# Fitting a minibinder to the helices of a heme-binding protein

A histidine supplies the only aromatic ring in a largely helical site on the target, a heme-binding protein from Pseudomonadaceae. A 63-residue minibinder lays its strands across this site. All structures here are predicted, and every verdict on binding is computed from them rather than measured.

Target sequence: MKPSLRRADSINLALAMHALRAALDRAMALSVRVSIVVVDAAGLPIHTAHMDGAPLQCRDIALNKALTAVGFGMPTRVWEERLAGMSDAVRQGLPLQPRMALFGGGEPFLFEGRPVGAIGISGASEQQDEECAQAAVRTVQALLESASA

Starting binder: MEIILEFTPLEGGLTMIKARRGNNIRYMFLKRGRVFIVTKNSKVVKRPASNEEEVKAVAAEFL

This is the structural model for those sequences.
């Protein structure tokens, strides 16, 4: 392999702020208290919020959901079905790995099929966490499509 | 219930539109007379809109 530089698209802070606002607006509309983490394409947190009254542990859980989503390029909700098709050793061991969250509330931001970032939400029901994350995904998707037009 | 629109200009000729009807909130984006919005099926839809009334009509379709 020839040594060179790697280029990868990533969301920037400005886009992450819009993503987080959309998730926060949805959480407020649902009357829930959540922690929100937005990571770039490399999995580095670039924008976070912890709503007053959200459980302390949700900060790390939201981060793990974002990292899992960007790392695998898929929503974290898909893992329930994926684990069901795996060995007992994997089903029991994979959830114990650092920076893994294998349940809903993590969503990648995809551009041209590639993960360019992700959001993780924790603090409400799994479905409510997913709703907040999906609001952010819709906002990011519409923004990226409109900006490239 | 009335639809309330908040327009926020962004760089590159893009305007962010926060559309709200009660507790339902949807973000849309306006560029060159077209509103961009994502459906429940994760498809981006583009609608012509040249004034606030037309933008509100688009918002009403997706709220």
């Amino acid at each position: 392999m020839k040594p060179s530089l790697r280029r990868a698209d990533s969301i920037n802070l400005a886009l992450a702020m819009h993503a987080l606002r959309a998730a926060l607006d949805r959480a407020m509309a649902l009357s829930v208290r959540v922690s929100i983490v937005v990571v770039d394409a490399a999995g580095l947190p670039i924008h976070t919020a912890h709503m007053d009254g959200a459980p302390l542990q949700c900060r790390d859980i939201a981060l793990n959901k974002a990292l899992t989503a960007v790392g695998f390029g898929m929503p974290t909700r898909v893992w329930e079905e994926r684990l069901a098709g795996m060995s007992d050793a994997v089903r029991q061991g994979l959830p114990l790995q650092p920076r893994m969250a294998l349940f809903g509330g993590g969503e990648p931001f995809l551009f041209e099929g590639r993960p360019v970032g992700a959001i993780g939400i924790s603090g409400a029901s799994e479905q409510q966490d997913e709703e907040c994350a999906q609001a952010a995904v819709r906002t990011v998707q519409a923004l990226l499509e409109s900006a490239s037009a | 219930m009335e639809i309330i629109l908040e327009f926020t200009p962004l760089e590159g000729g893009l305007t962010m539109i926060k559309a709200r009807r009660g507790n339902n909130i949807r973000y849309m984006f306006l560029k060159r007379g077209r509103v961009f919005i994502v459906t429940k099926n994760s498809k981006v839809v583009k609608r012509p809109a040249s004034n606030e009334e037309e933008v509100k009509a688009v918002a009403a379709e997706f709220l």

Each design alters the reference, meaning the best binder so far, and is compared with it.

## Design 1

Is L to I at position 14, together with F to Y at position 29, neutral for binding?

Result: No, the pair is predicted to be detrimental. In the reference, binder L14 rests on target S146, and binder F29 on target T139, A142 and L143. The variant cannot be placed reliably on the target, and this design alone cannot separate the two substitutions.

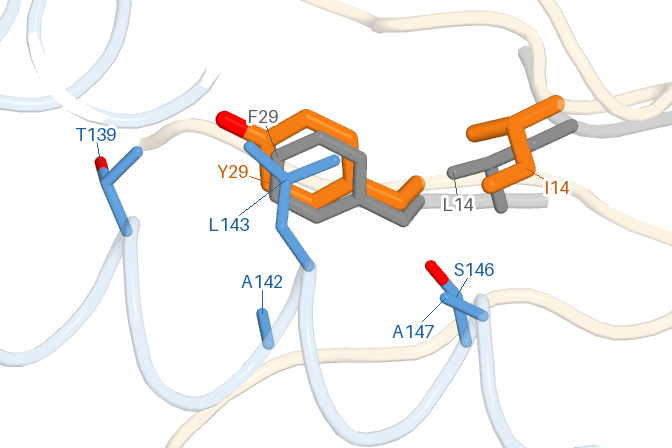
L to I at position 14 and F to Y at position 29, with old side chains gray, new ones orange, and target T139, A142, L143, S146 and A147 blue. The close-ups each come from a single predicted structure, whose polar contacts are dashed; the text counts only contacts that most of the models share.

## Design 2

Does I to R at position 37 weaken the interaction?

Result: Yes, the modelled interaction weakens. Binder I37 only grazes target A142, and the arginine variant has no dependable docking position. A long, charged side chain may be hard to accommodate here.

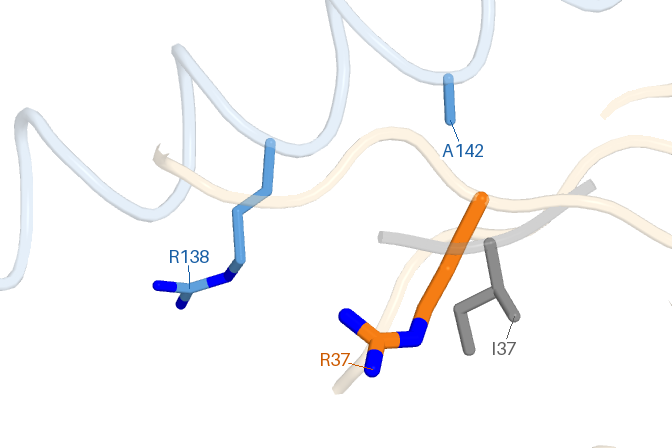
I to R at position 37, overlaid on the reference pose near target R138 and A142.

## Design 3

Does F to Y at position 29, on its own, improve or worsen binding?

Result: It worsens predicted binding, and the arrangement of the complex becomes uncertain. Tyrosine adds a hydroxyl to a ring lying against target T139, A142 and L143, a mostly nonpolar patch that may have no room for it.

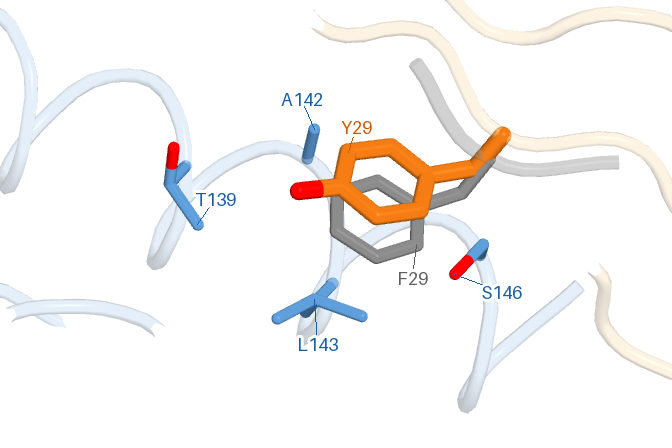
F to Y at position 29, with target T139, A142, L143 and S146.

## Design 4

What follows for binding from V to N at position 44?

Result: Decline, by prediction. Binder V44 leans on target Q141 and E145, whereas the variant yields no trustworthy complex. Those polar target residues have hydrocarbon stems, which probably suit valine better than asparagine.

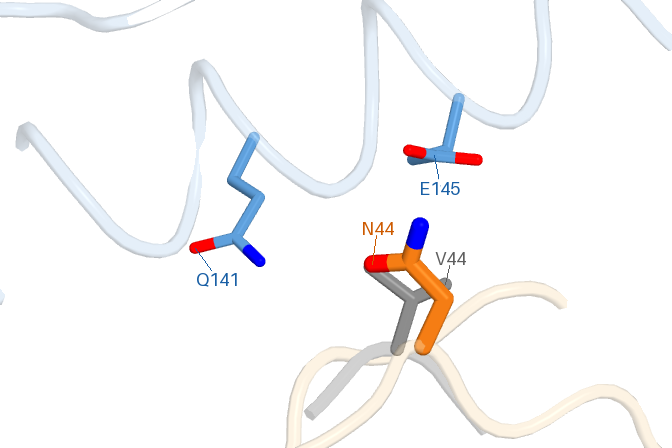
V to N at position 44, overlaid on the reference pose beside target Q141 and E145.

## Design 5

Is I to A at position 37 a neutral change?

Result: No, it is predicted to be highly beneficial, and this design becomes the reference. Both side chains merely brush target A142, so the contacts do not explain the gain. A smaller residue may let the binder's sheet settle more comfortably.

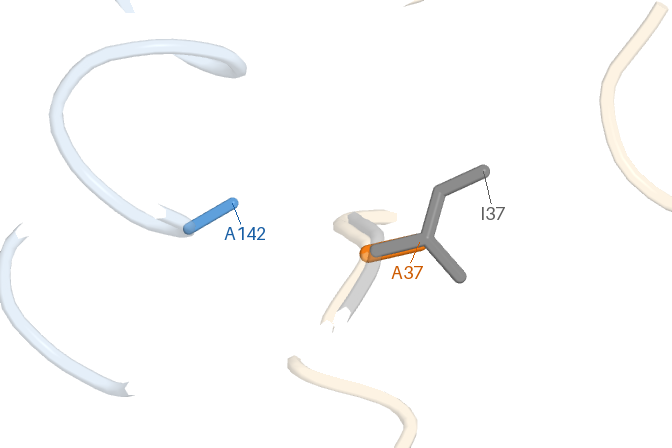
I to A at position 37, with target A142.

## Design 6

Do L to I at position 10 and K to L at position 18 together weaken the interaction?

Result: Yes, the computed interaction is far weaker. Binder position 10 still touches target H18, but leucine at 18 cannot keep the lysine's salt bridge to target D25. Binder M16 also leaves target H18, and binder S42 loses its backbone hydrogen bond to target Q141, while binder L14 picks up target A147. The broken charge pair is a likely cause, though neither substitution is tested alone.

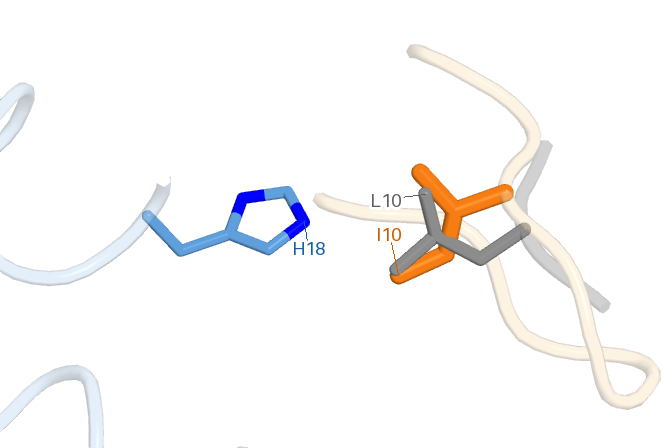
L to I at position 10, with target H18.

## Design 7

Is binding better or worse with V to Y at position 38?

Result: It is expected to be far worse. Binder V38 fits against target R138, Q141 and A142, and with tyrosine no clear binding geometry emerges. The large ring probably crowds the helix.

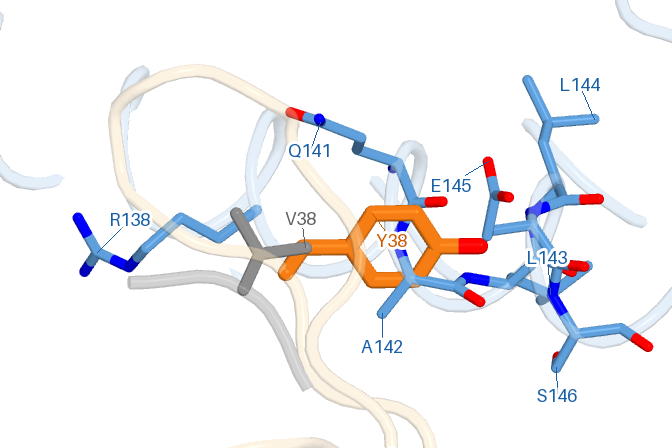
V to Y at position 38, overlaid on the reference pose near target R138, Q141, A142 and neighbouring residues.

## Design 8

Which word describes the binding effect of M to E at position 16?

Result: None, as modelled. Binder M16 lies against target H18; glutamate instead hydrogen-bonds to it and forms a salt bridge with target R21. Binder Y27 also gains packing and a hydrogen bond with that arginine. The cost of stripping water from the charges may cancel these gains, and the reference keeps methionine.

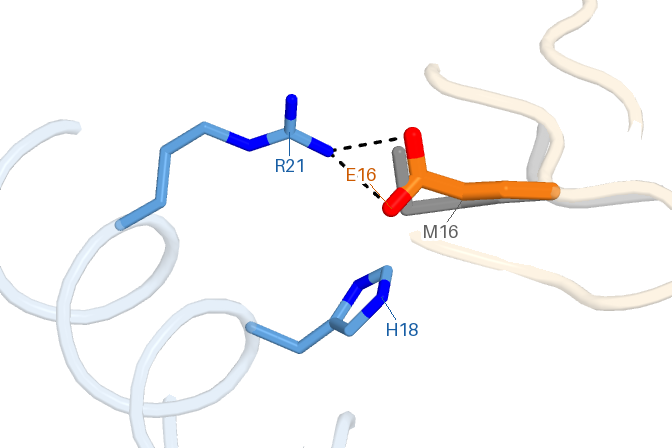
M to E at position 16, with target H18 and R21.

## Design 9

Is K to N at position 46 neutral as far as binding goes?

Result: No, it is computed to be detrimental. Binder K46 just reaches target E145, while asparagine holds no lasting contact. Binder I25 also slips off target D25, and binder S42 loses its hydrogen bond to target Q141. Lysine may attract the glutamate even without close contact.

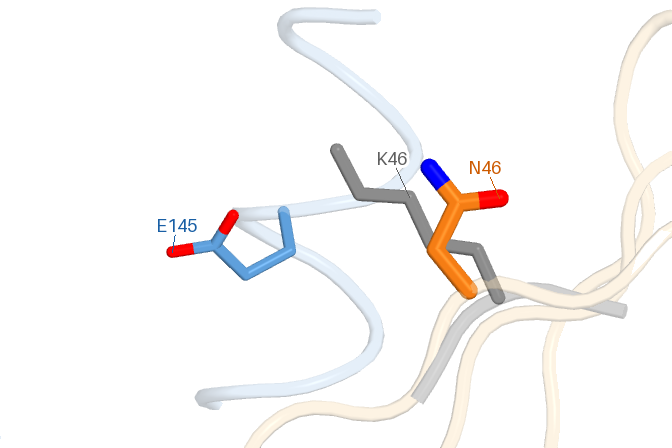
K to N at position 46, with target E145.

## Design 10

Does L to E at position 14 loosen the binder's hold?

Result: Yes, the predicted hold is weaker. Leucine meets target S146, whereas glutamate also reaches target L143 and A147, and binder R32 gains a hydrogen bond to the backbone of target A149. Added contacts do not explain a loss; placing a charge beside nonpolar side chains might.

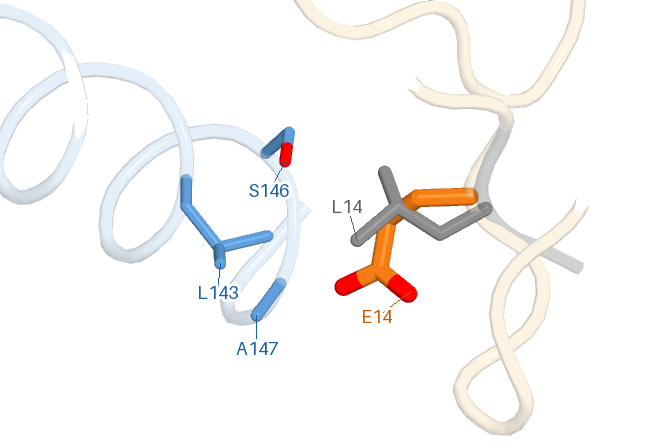
L to E at position 14, with target L143, S146 and A147.

## Design 11

With binder A37 now in place, does F to Y at position 29 improve or worsen binding?

Result: It greatly worsens predicted binding. The fit against target T139, A142 and L143 again gives way to an uncertain complex, suggesting that the hydroxyl is unwelcome in either background.

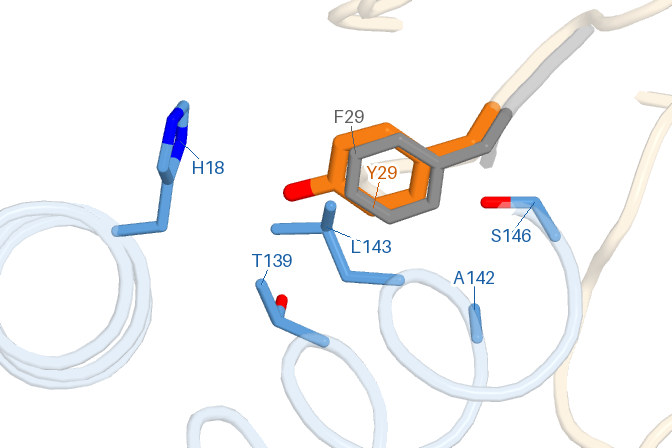
F to Y at position 29, with target H18, T139, A142, L143 and S146.

## Design 12

What is the binding consequence of L to A at position 14?

Result: None, by computation, so leucine stays. Alanine scarcely reaches target S146. Hydrogen bonds from binder K31 to the backbone of target A147 and A149 disappear, as does the one from binder S42 to target Q141, which suggests that they contribute little.

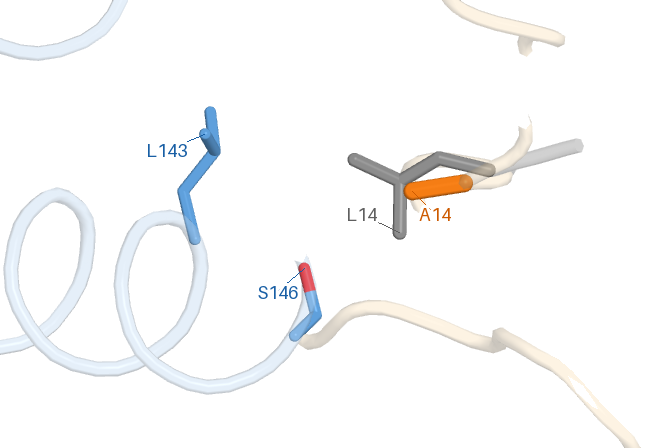
L to A at position 14, with target L143 and S146.

## Design 13

Is F to L at position 36 a neutral substitution?

Result: No, it is predicted to be severely detrimental. Binder F36 spreads across target E145, S146 and A149, and the leucine variant finds no convincing placement. Both residues are hydrophobic, so the ring's broad, flat shape probably matters.

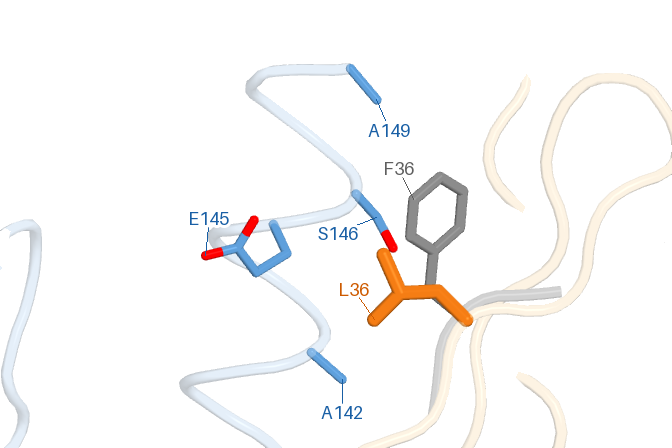
F to L at position 36, with target A142, E145, S146 and A149.

## Design 14

Does L to I at position 14, by itself, weaken the interaction?

Result: No, the modelled interaction tightens, making this the reference. The side chain shifts from target S146 to target L143 and A147, plausibly better company for a hydrocarbon. Binder K46 settles against target E145, while binder K31 loses its hydrogen bond to target A147. In hindsight, tyrosine probably caused the decline in design 1.

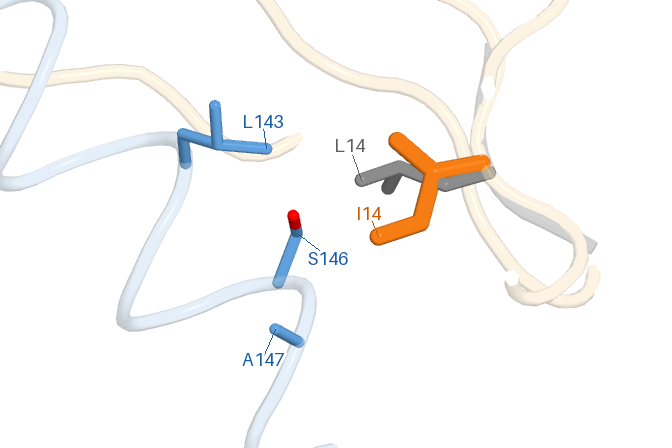
L to I at position 14, with target L143, S146 and A147.

## Design 15

Does K to D at position 40 help or hurt binding?

Result: It helps predicted binding and is carried forward. Binder K40, in a loop, sits at the fringe of the equally positive target R138. Aspartate forms a salt bridge with it, presumably turning repulsion into attraction, although binder S42 loses its hydrogen bond to target Q141.

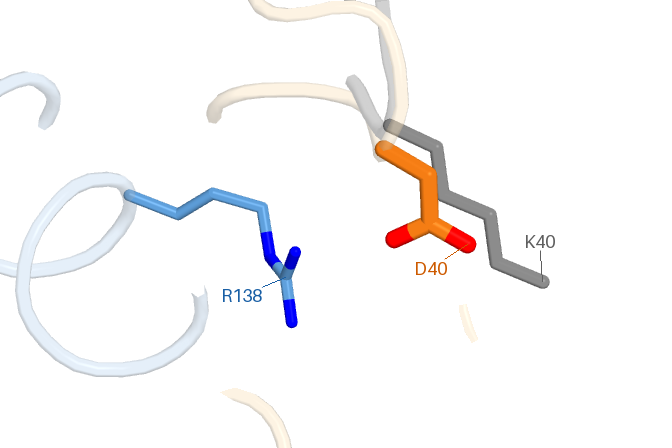
K to D at position 40, with target R138.

## Design 16

What verdict sums up A to V at position 37 combined with V to A at position 38?

Result: Improvement, in the prediction, and both enter the reference. Binder position 37 still only skims target A142. Binder A38 keeps target R138 but gives up Q141 and A142, while binder V44 now reaches that alanine. The salt bridge from binder D40 disappears. The sheet may sit more snugly, but neither substitution can be credited alone.

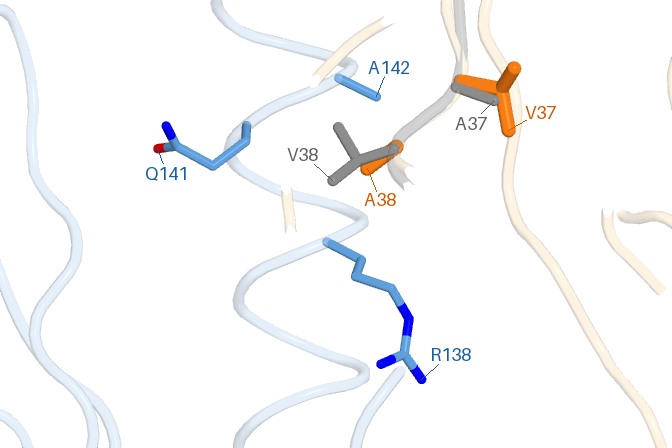
A to V at position 37 and V to A at position 38, with target R138, Q141 and A142.

## Design 17

Is F to Y at position 36 neutral for binding?

Result: Yes, it is predicted to be neutral, and the reference stands. Tyrosine covers target E145, S146 and A149 just as phenylalanine does, supporting the idea that the ring is what counts here.

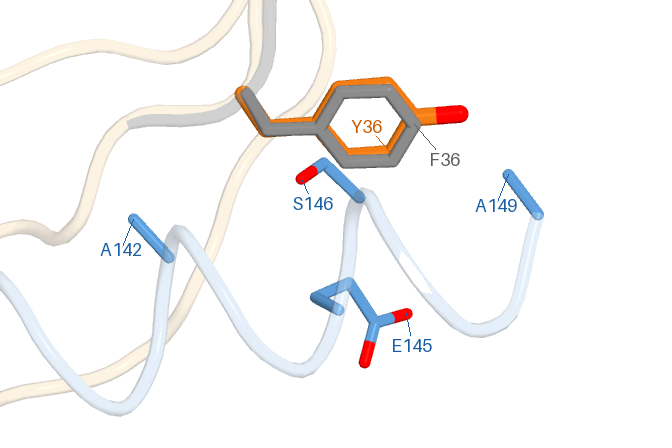
F to Y at position 36, with target A142, E145, S146 and A149.

## What the target wants

Design 16 is the best overall, with far better predicted binding than the start and a confidently modelled interface. It differs from the starting binder by carrying I14, V37, A38 and D40.

Final binder: MEIILEFTPLEGGITMIKARRGNNIRYMFLKRGRVFVATDNSKVVKRPASNEEEVKAVAAEFL

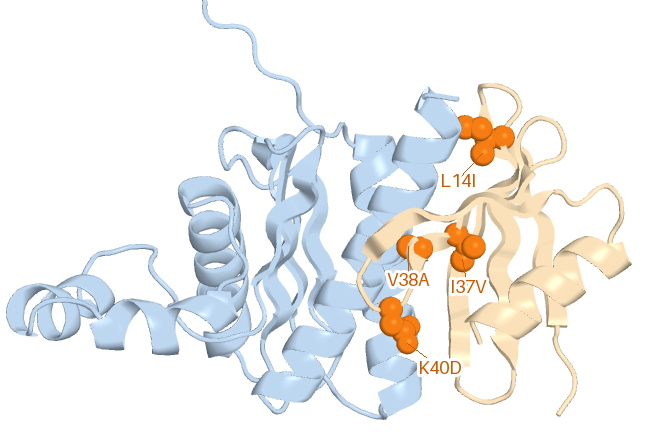
The final complex, with the target pale blue, the binder pale orange, and side chains that differ from the start as orange spheres.

The predictions favor two aromatic binder residues against the target's C-terminal helix: phenylalanine rather than tyrosine at 29, and either ring rather than leucine at 36. Around them, they favor isoleucine at 14, valine at 44 and small side chains at 37 and 38.

Toward the edges, they favor binder charges that complement the target: K18 for target D25 (tested only in a paired substitution), K46 near target E145, and D40 near target R138, although that salt bridge is absent from the final model. Binder position 16 accepts methionine or glutamate beside target H18. The predictions argue against bulk at 37 or 38, glutamate at 14, and asparagine at 44 or 46.